# Shaping a nanobody against the helices of RelE

A phenylalanine sat on a target helix among glutamates and lysines, an aromatic ring in charged surroundings. It belonged to the addiction module toxin RelE from Fusobacterium, against which a series of nanobody mutants was compared. Every structure and outcome here reflects a computer model's view of the interface, not a laboratory measurement.

Target sequence: MEIRYKNKRIRDICENEKKAIKKYNKIIAEKLIFSIEFLKNSKSLKDVADYNNFRLHELKYERKGQFAIDLGKTTGYRLIIEPVTVNKENEIISYESINIVEIMEVSNHYE

Starting nanobody: QLQLVESGGGLVQPGGSLRLSCEASGFTGSDNIMYWYRQAPGKQRELVAFIDKDGGTLYADSVKGRFTISRDNAKNTVYLQMNSLRPEDTAIYYCVTLILSDDDASRYWGKGTPVTVSS

Each mutant was made from the best design so far, called the baseline, and compared with it. Residues are numbered sequentially along each chain, not by an antibody scheme.

## 1. D52I

Asp52, in the binder's CDR2, lay against target Phe34. With D52I, predicted affinity stayed about level, and the baseline stood. The nanobody shifted, bringing Ile52 against target Tyr51 and breaking the salt bridge from binder Asp54 to target Lys31. Gains and losses may have cancelled.

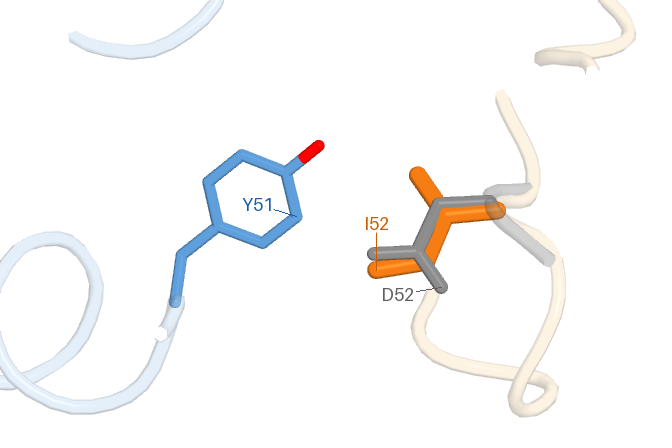
D52I near target Tyr51, with the old binder laid onto the new pose, the old side chain gray, the new one orange and the target blue. Each close-up shows one of several predicted models, with close polar atoms joined by dashes; some don't hold up in repeat predictions, and the text doesn't count them.

## 2. G56E

Gly56 in CDR2 only grazed target Phe34 and Tyr51. Predicted binding moved upward with G56E, which joined the baseline. Glu56 formed a salt bridge with target Lys31, rested on Phe34 and hydrogen-bonded to Tyr51 and Asn53. Glutamate probably suited this spot because its methylenes could cover the ring while its carboxylate reached polar partners.

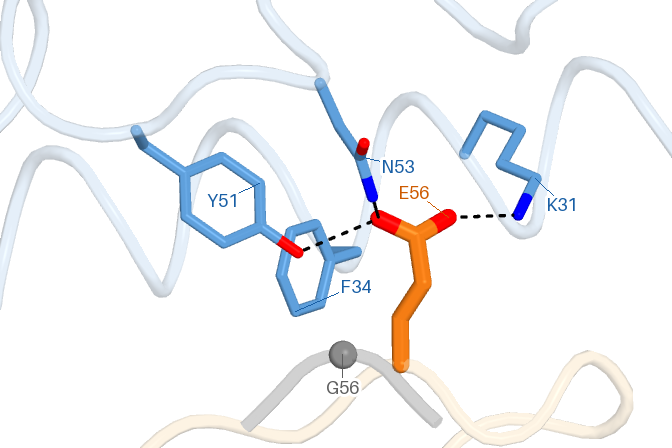
G56E with target Lys31, Phe34, Tyr51 and Asn53.

## 3. I33L

The binder's Ile33, in CDR1, touched target Glu30 and the target's own Ile33. I33L left the modelled interaction essentially undisturbed and was not kept. Leucine held both contacts, suggesting that either branching pattern fitted, although salt bridges changed elsewhere.

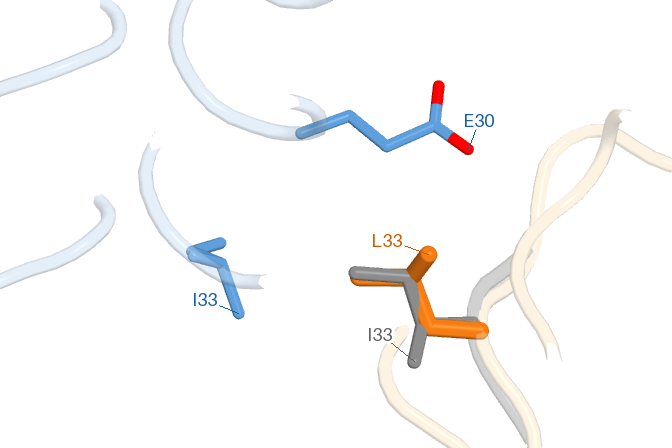
Binder mutation I33L with target Glu30 and Ile33.

## 4. L98V

Leu98 in CDR3 leaned on target Glu17. L98V made the nanobody a weaker predicted binder and was dropped. Valine scarcely reached Glu17, and binder Asp52 and Glu56 lost their salt bridges to target Lys31. One carbon shorter, valine may have left this part of the interface underfilled.

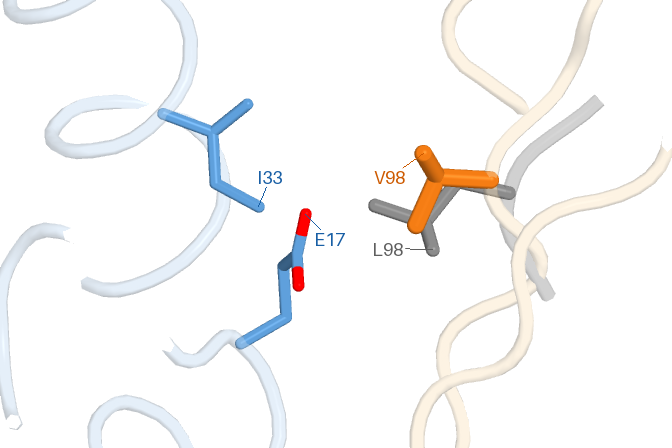
L98V with target Glu17 and Ile33.

## 5. R107L

Arg107 in CDR3 formed a salt bridge with target Glu17. Predicted affinity fell sharply with R107L, and the baseline was retained. The mutant could not be placed reliably on the target, so its contacts were unknown. Leucine cannot pair with a carboxylate, and its introduction plausibly removed an anchor for the loop.

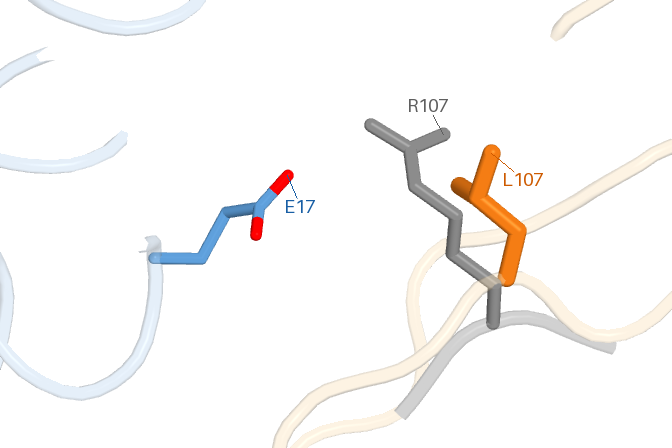
R107L laid onto the earlier design's pose, with target Glu17.

## 6. T57K and L58A

In CDR2, Thr57 brushed target Phe34, while Leu58 lay across Glu37, Phe38 and Asn41. Predicted binding went downward with T57K and L58A together, and neither was kept. Lys57 found no stable partner, Ala58 touched only Phe38, and binder Glu56 lost its salt bridge to target Lys31. The cost could not be assigned to either mutation alone.

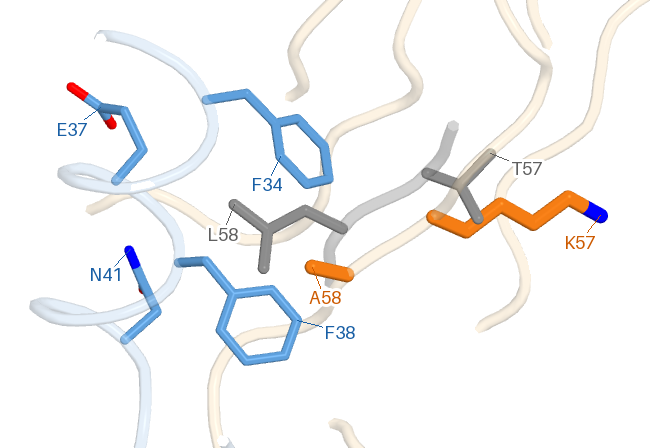
T57K and L58A with target Phe34, Glu37, Phe38 and Asn41.

## 7. D52I

In the baseline carrying Glu56, Asp52 of CDR2 formed a salt bridge with target Lys31. D52I reinforced the modelled interaction and was carried forward. Ile52 packed against target Glu30 and Phe34, while binder Lys53 and Tyr59 gained backbone hydrogen bonds to target Glu30 and Asn41, respectively.

The same mutation had been neutral in the starting design. Glu56 may have steadied the pose and supplied enough negative charge near Lys31, freeing position 52 for hydrophobic packing.

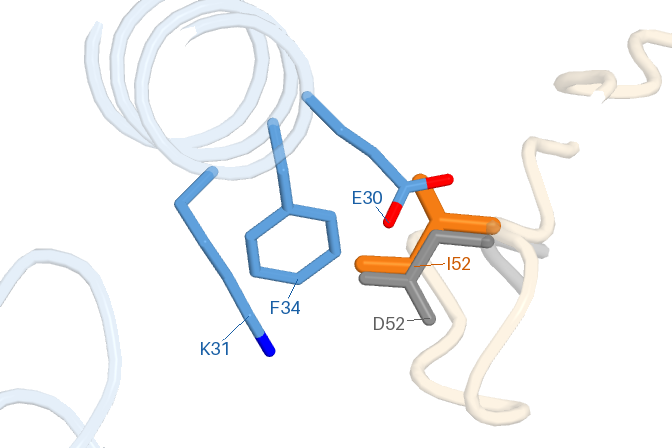
D52I with target Glu30, Lys31 and Phe34.

## 8. G29V

Gly29 in CDR1 had no lasting contact with the target. G29V left the nanobody about equally potent in predicted binding and was set aside. Valine found no partner either, which probably explained the indifference despite some rearranged contacts elsewhere.

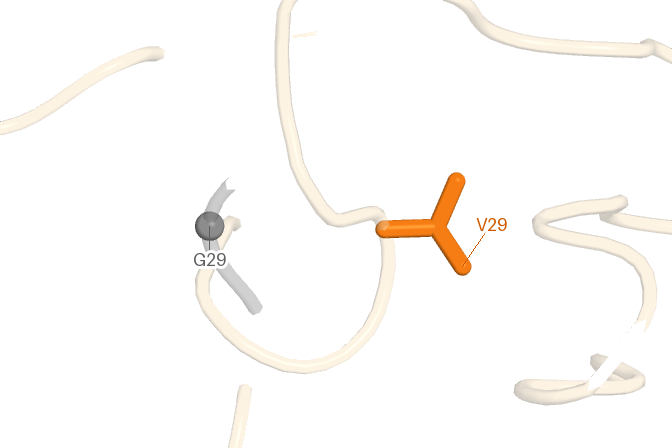
G29V, with the old binder laid onto the new pose and no target residue close enough to draw.

## 9. K53S

Lys53 in CDR2 made a backbone hydrogen bond to target Glu30. Predicted affinity rose with K53S, and this mutant became the baseline. Ser53 kept that bond and added another to the same glutamate. A short hydroxyl side chain was probably better placed for this than a long, flexible lysine, despite lysine's complementary charge.

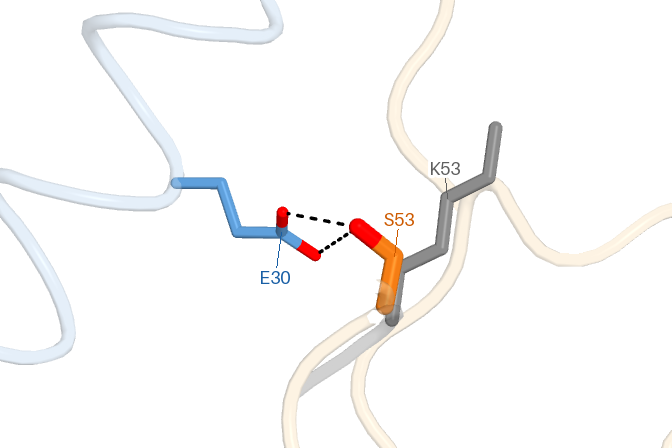
K53S with target Glu30.

## 10. L98E

Leu98 in CDR3 still rested against target Glu17. Predicted binding turned steeply downward with L98E, which was discarded. Glu98 put a negative charge beside Glu17, and the loop's contacts changed: Leu100 left target Glu30, and Asp104 lost its salt bridge to target Lys18. Repulsion in place of nonpolar packing was the likely cause.

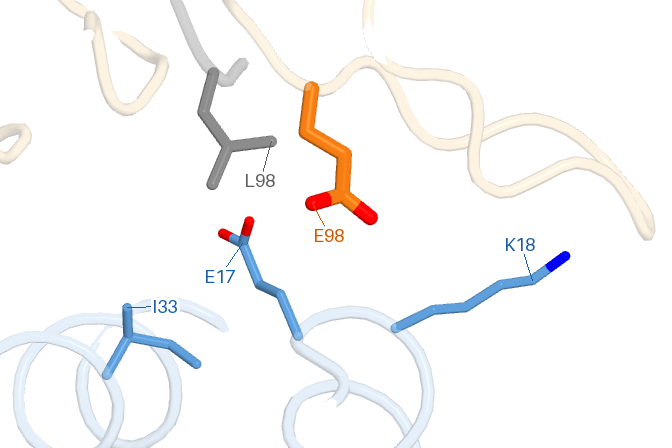
L98E with target Glu17, Lys18 and Ile33.

## 11. S53T

Ser53 in CDR2 held target Glu30 through backbone and side-chain hydrogen bonds. After S53T, the modelled interaction was much as before, so serine stayed. Threonine preserved the bonds and added packing on Glu30, suggesting that the shared hydroxyl mattered more than the extra methyl group.

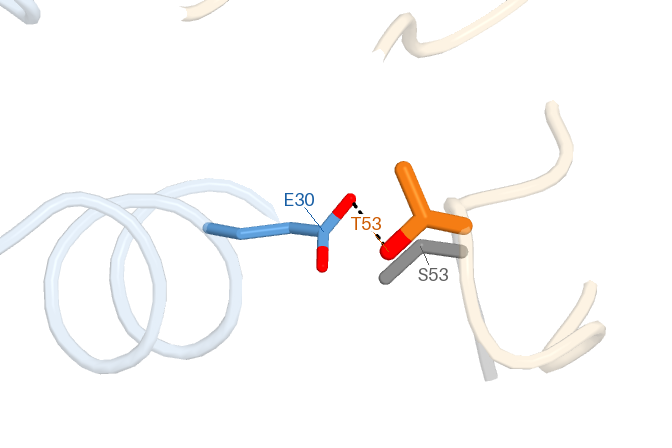
S53T with target Glu30.

## 12. G29V and D103S

Gly29 in CDR1 lacked a steady partner, and Asp103 in CDR3 just reached target Ile21. Together, G29V and D103S made a stronger predicted binder, and both entered the baseline.

Val29 still made no stable contact, and Ser103 only skimmed target Lys18 and Ile21. Binder Ala105 gained packing on Lys18, binder Asp31 traded its salt bridge with target Lys26 for a backbone hydrogen bond, and some packing on target Glu30 disappeared. These contacts did not clearly explain the gain. The earlier neutrality of G29V pointed toward D103S, but that mutation was never tested alone.

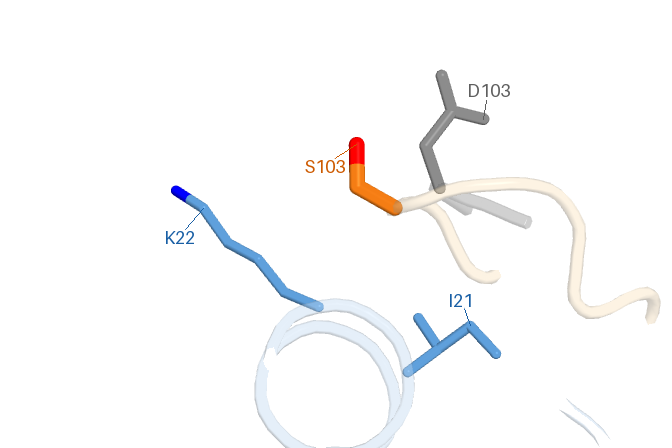
D103S with target Ile21 and Lys22.

## 13. L100M

Leu100 in CDR3 sat against target Ile21 and Lys26. Predicted affinity was roughly flat with L100M, and leucine remained. Methionine kept both contacts and also reached target Glu30. Either nonpolar side chain apparently covered this patch adequately.

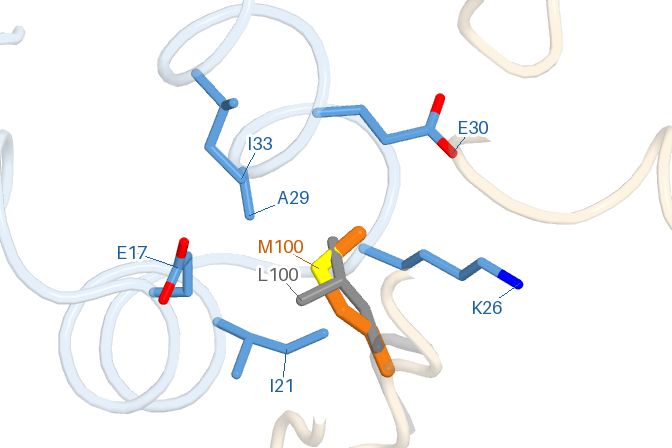
L100M with target residues including Ile21, Lys26 and Glu30.

## 14. S53T and D104G

Ser53 in CDR2 hydrogen-bonded to target Glu30, and Asp104 in CDR3 paired with target Lys18. Predicted binding showed no clear movement with S53T and D104G, and neither was adopted. Thr53 again kept the hydrogen bonds, while Gly104 lost the salt bridge and merely brushed target Ile21. Since S53T alone had been neutral, that bridge seemed dispensable.

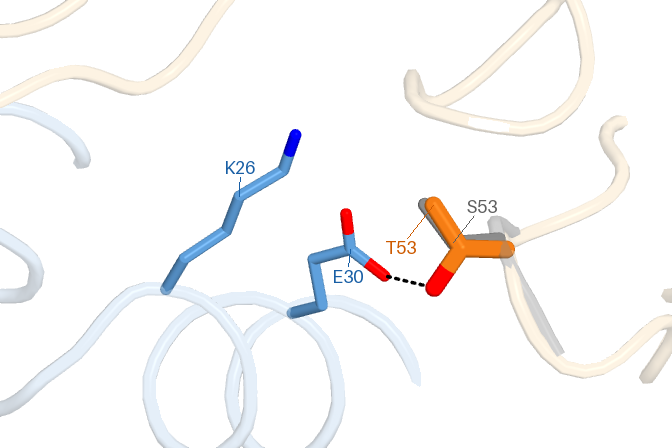
S53T with target Lys26 and Glu30.

## 15. D102E

Asp102 in CDR3 made only glancing contact with target Ile21. D102E neither reinforced nor undermined the modelled interaction, and the baseline held. Glu102 grazed target Ile21 and Lys22 without forming a salt bridge, so the extra length probably offered little.

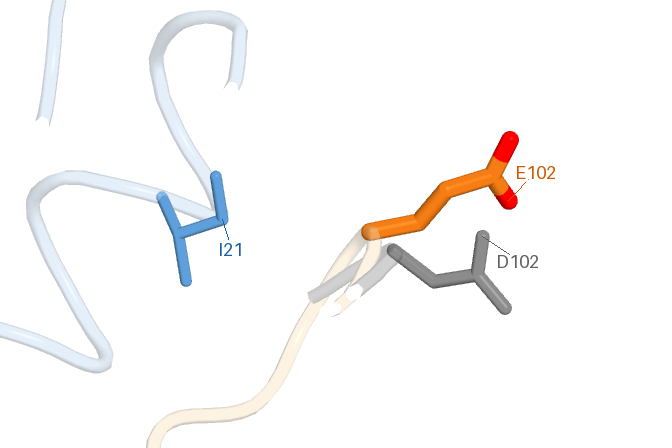
D102E with target Ile21.

## 16. A105D

Ala105 in CDR3 nestled against target Glu17 and Lys18. A105D made the nanobody a far weaker predicted binder and was rejected. Asp105 touched Lys18 and hydrogen-bonded to its backbone, but the packing on Glu17 vanished, as did binder Asp104's salt bridge. Because that bridge had seemed dispensable, the likelier cause was a larger, negatively charged group near Glu17.

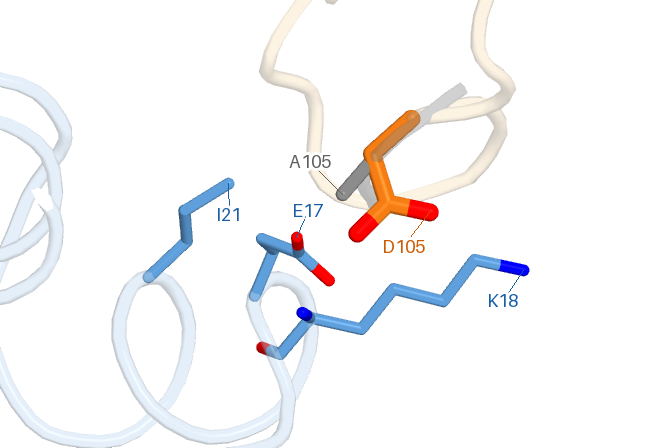
A105D with target Glu17, Lys18 and Ile21.

## 17. L58G

Leu58 in CDR2 covered target Glu37 and Phe38. Predicted affinity held about steady with L58G, which was not carried forward. Gly58 hardly touched target Phe34, but framework residues Asp61 and Lys64 gained contacts with target Lys43 and the Asn41 backbone, respectively, perhaps compensating. Lost leucine bulk alone was therefore a poor explanation for the decline with T57K and L58A.

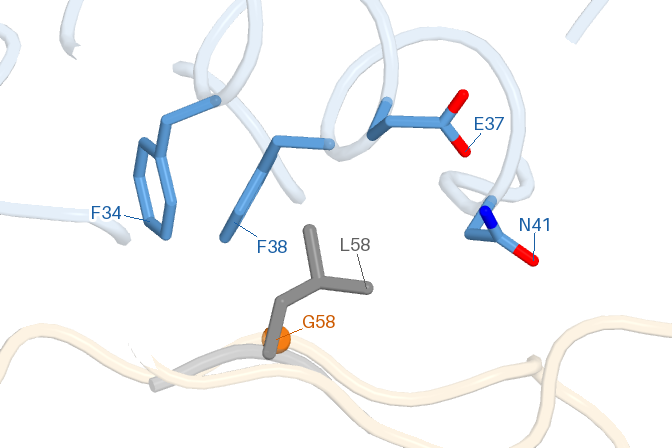
L58G with target Phe34, Glu37, Phe38 and Asn41.

## 18. S103E

Ser103 in CDR3 lightly touched target Lys18 and Ile21. Predicted binding moved in neither direction with S103E, and serine was retained. Glu103 lay against target Lys22 without a salt bridge. Tolerance of this acid suggested that the earlier gain involving D103S was not simply a matter of removing negative charge.

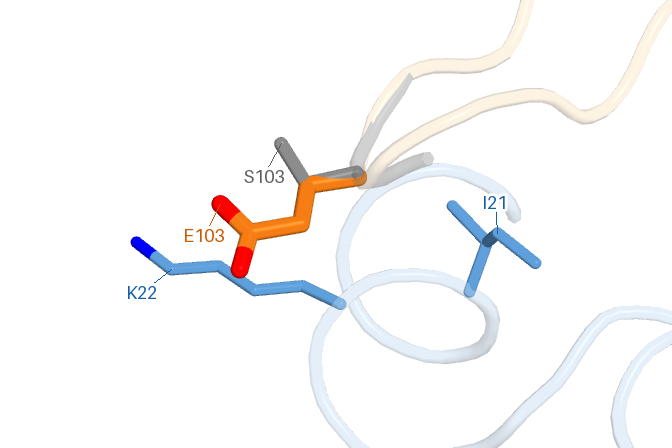
S103E with target Ile21 and Lys22.

## The final design

The best design carried G29V, D52I, K53S, G56E and D103S. Its predicted binding was far better than that of the starting nanobody, and its interface was modelled with confidence.

Final sequence: QLQLVESGGGLVQPGGSLRLSCEASGFTVSDNIMYWYRQAPGKQRELVAFIISDGETLYADSVKGRFTISRDNAKNTVYLQMNSLRPEDTAIYYCVTLILSDSDASRYWGKGTPVTVSS

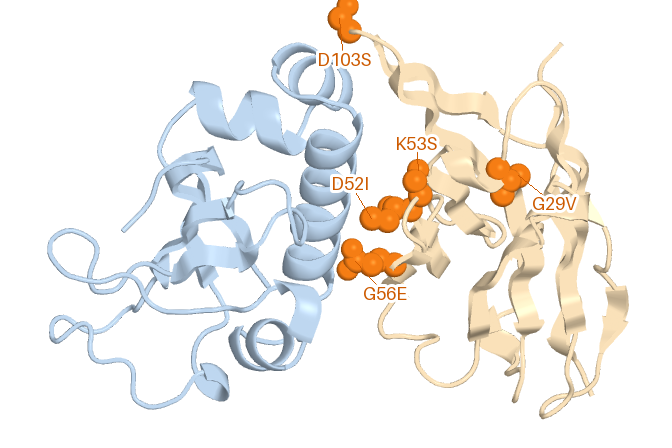
The whole final complex, with the target pale blue, the binder pale orange and side chains that differ from the start as orange spheres.

## What RelE wanted from a binder

Around target Glu30, Lys31 and Phe34, the predictions favored a CDR2 that combined packing with well-placed polar groups. That meant glutamate at 56 to reach target Lys31, Tyr51 and Asn53, isoleucine at 52 once that glutamate was present, and serine or threonine at 53 to bond with Glu30. Binder Phe50 and Asp54 also met this helix, but were never varied.

Around target Glu17, the predictions favored arginine at binder position 107, leucine at 98 and a small alanine at 105. The changes to avoid were replacing that arginine with leucine, shortening Leu98, and placing an acid at 98 or 105. In CDR2, the pairing of T57K with L58A was also disfavored.

Binder positions 33 and 100 accepted similar nonpolar side chains, while 58 and 102 to 104 tolerated some variation. Val29 and Ser103 were favored as a pair, although neither made a firm contact with the target.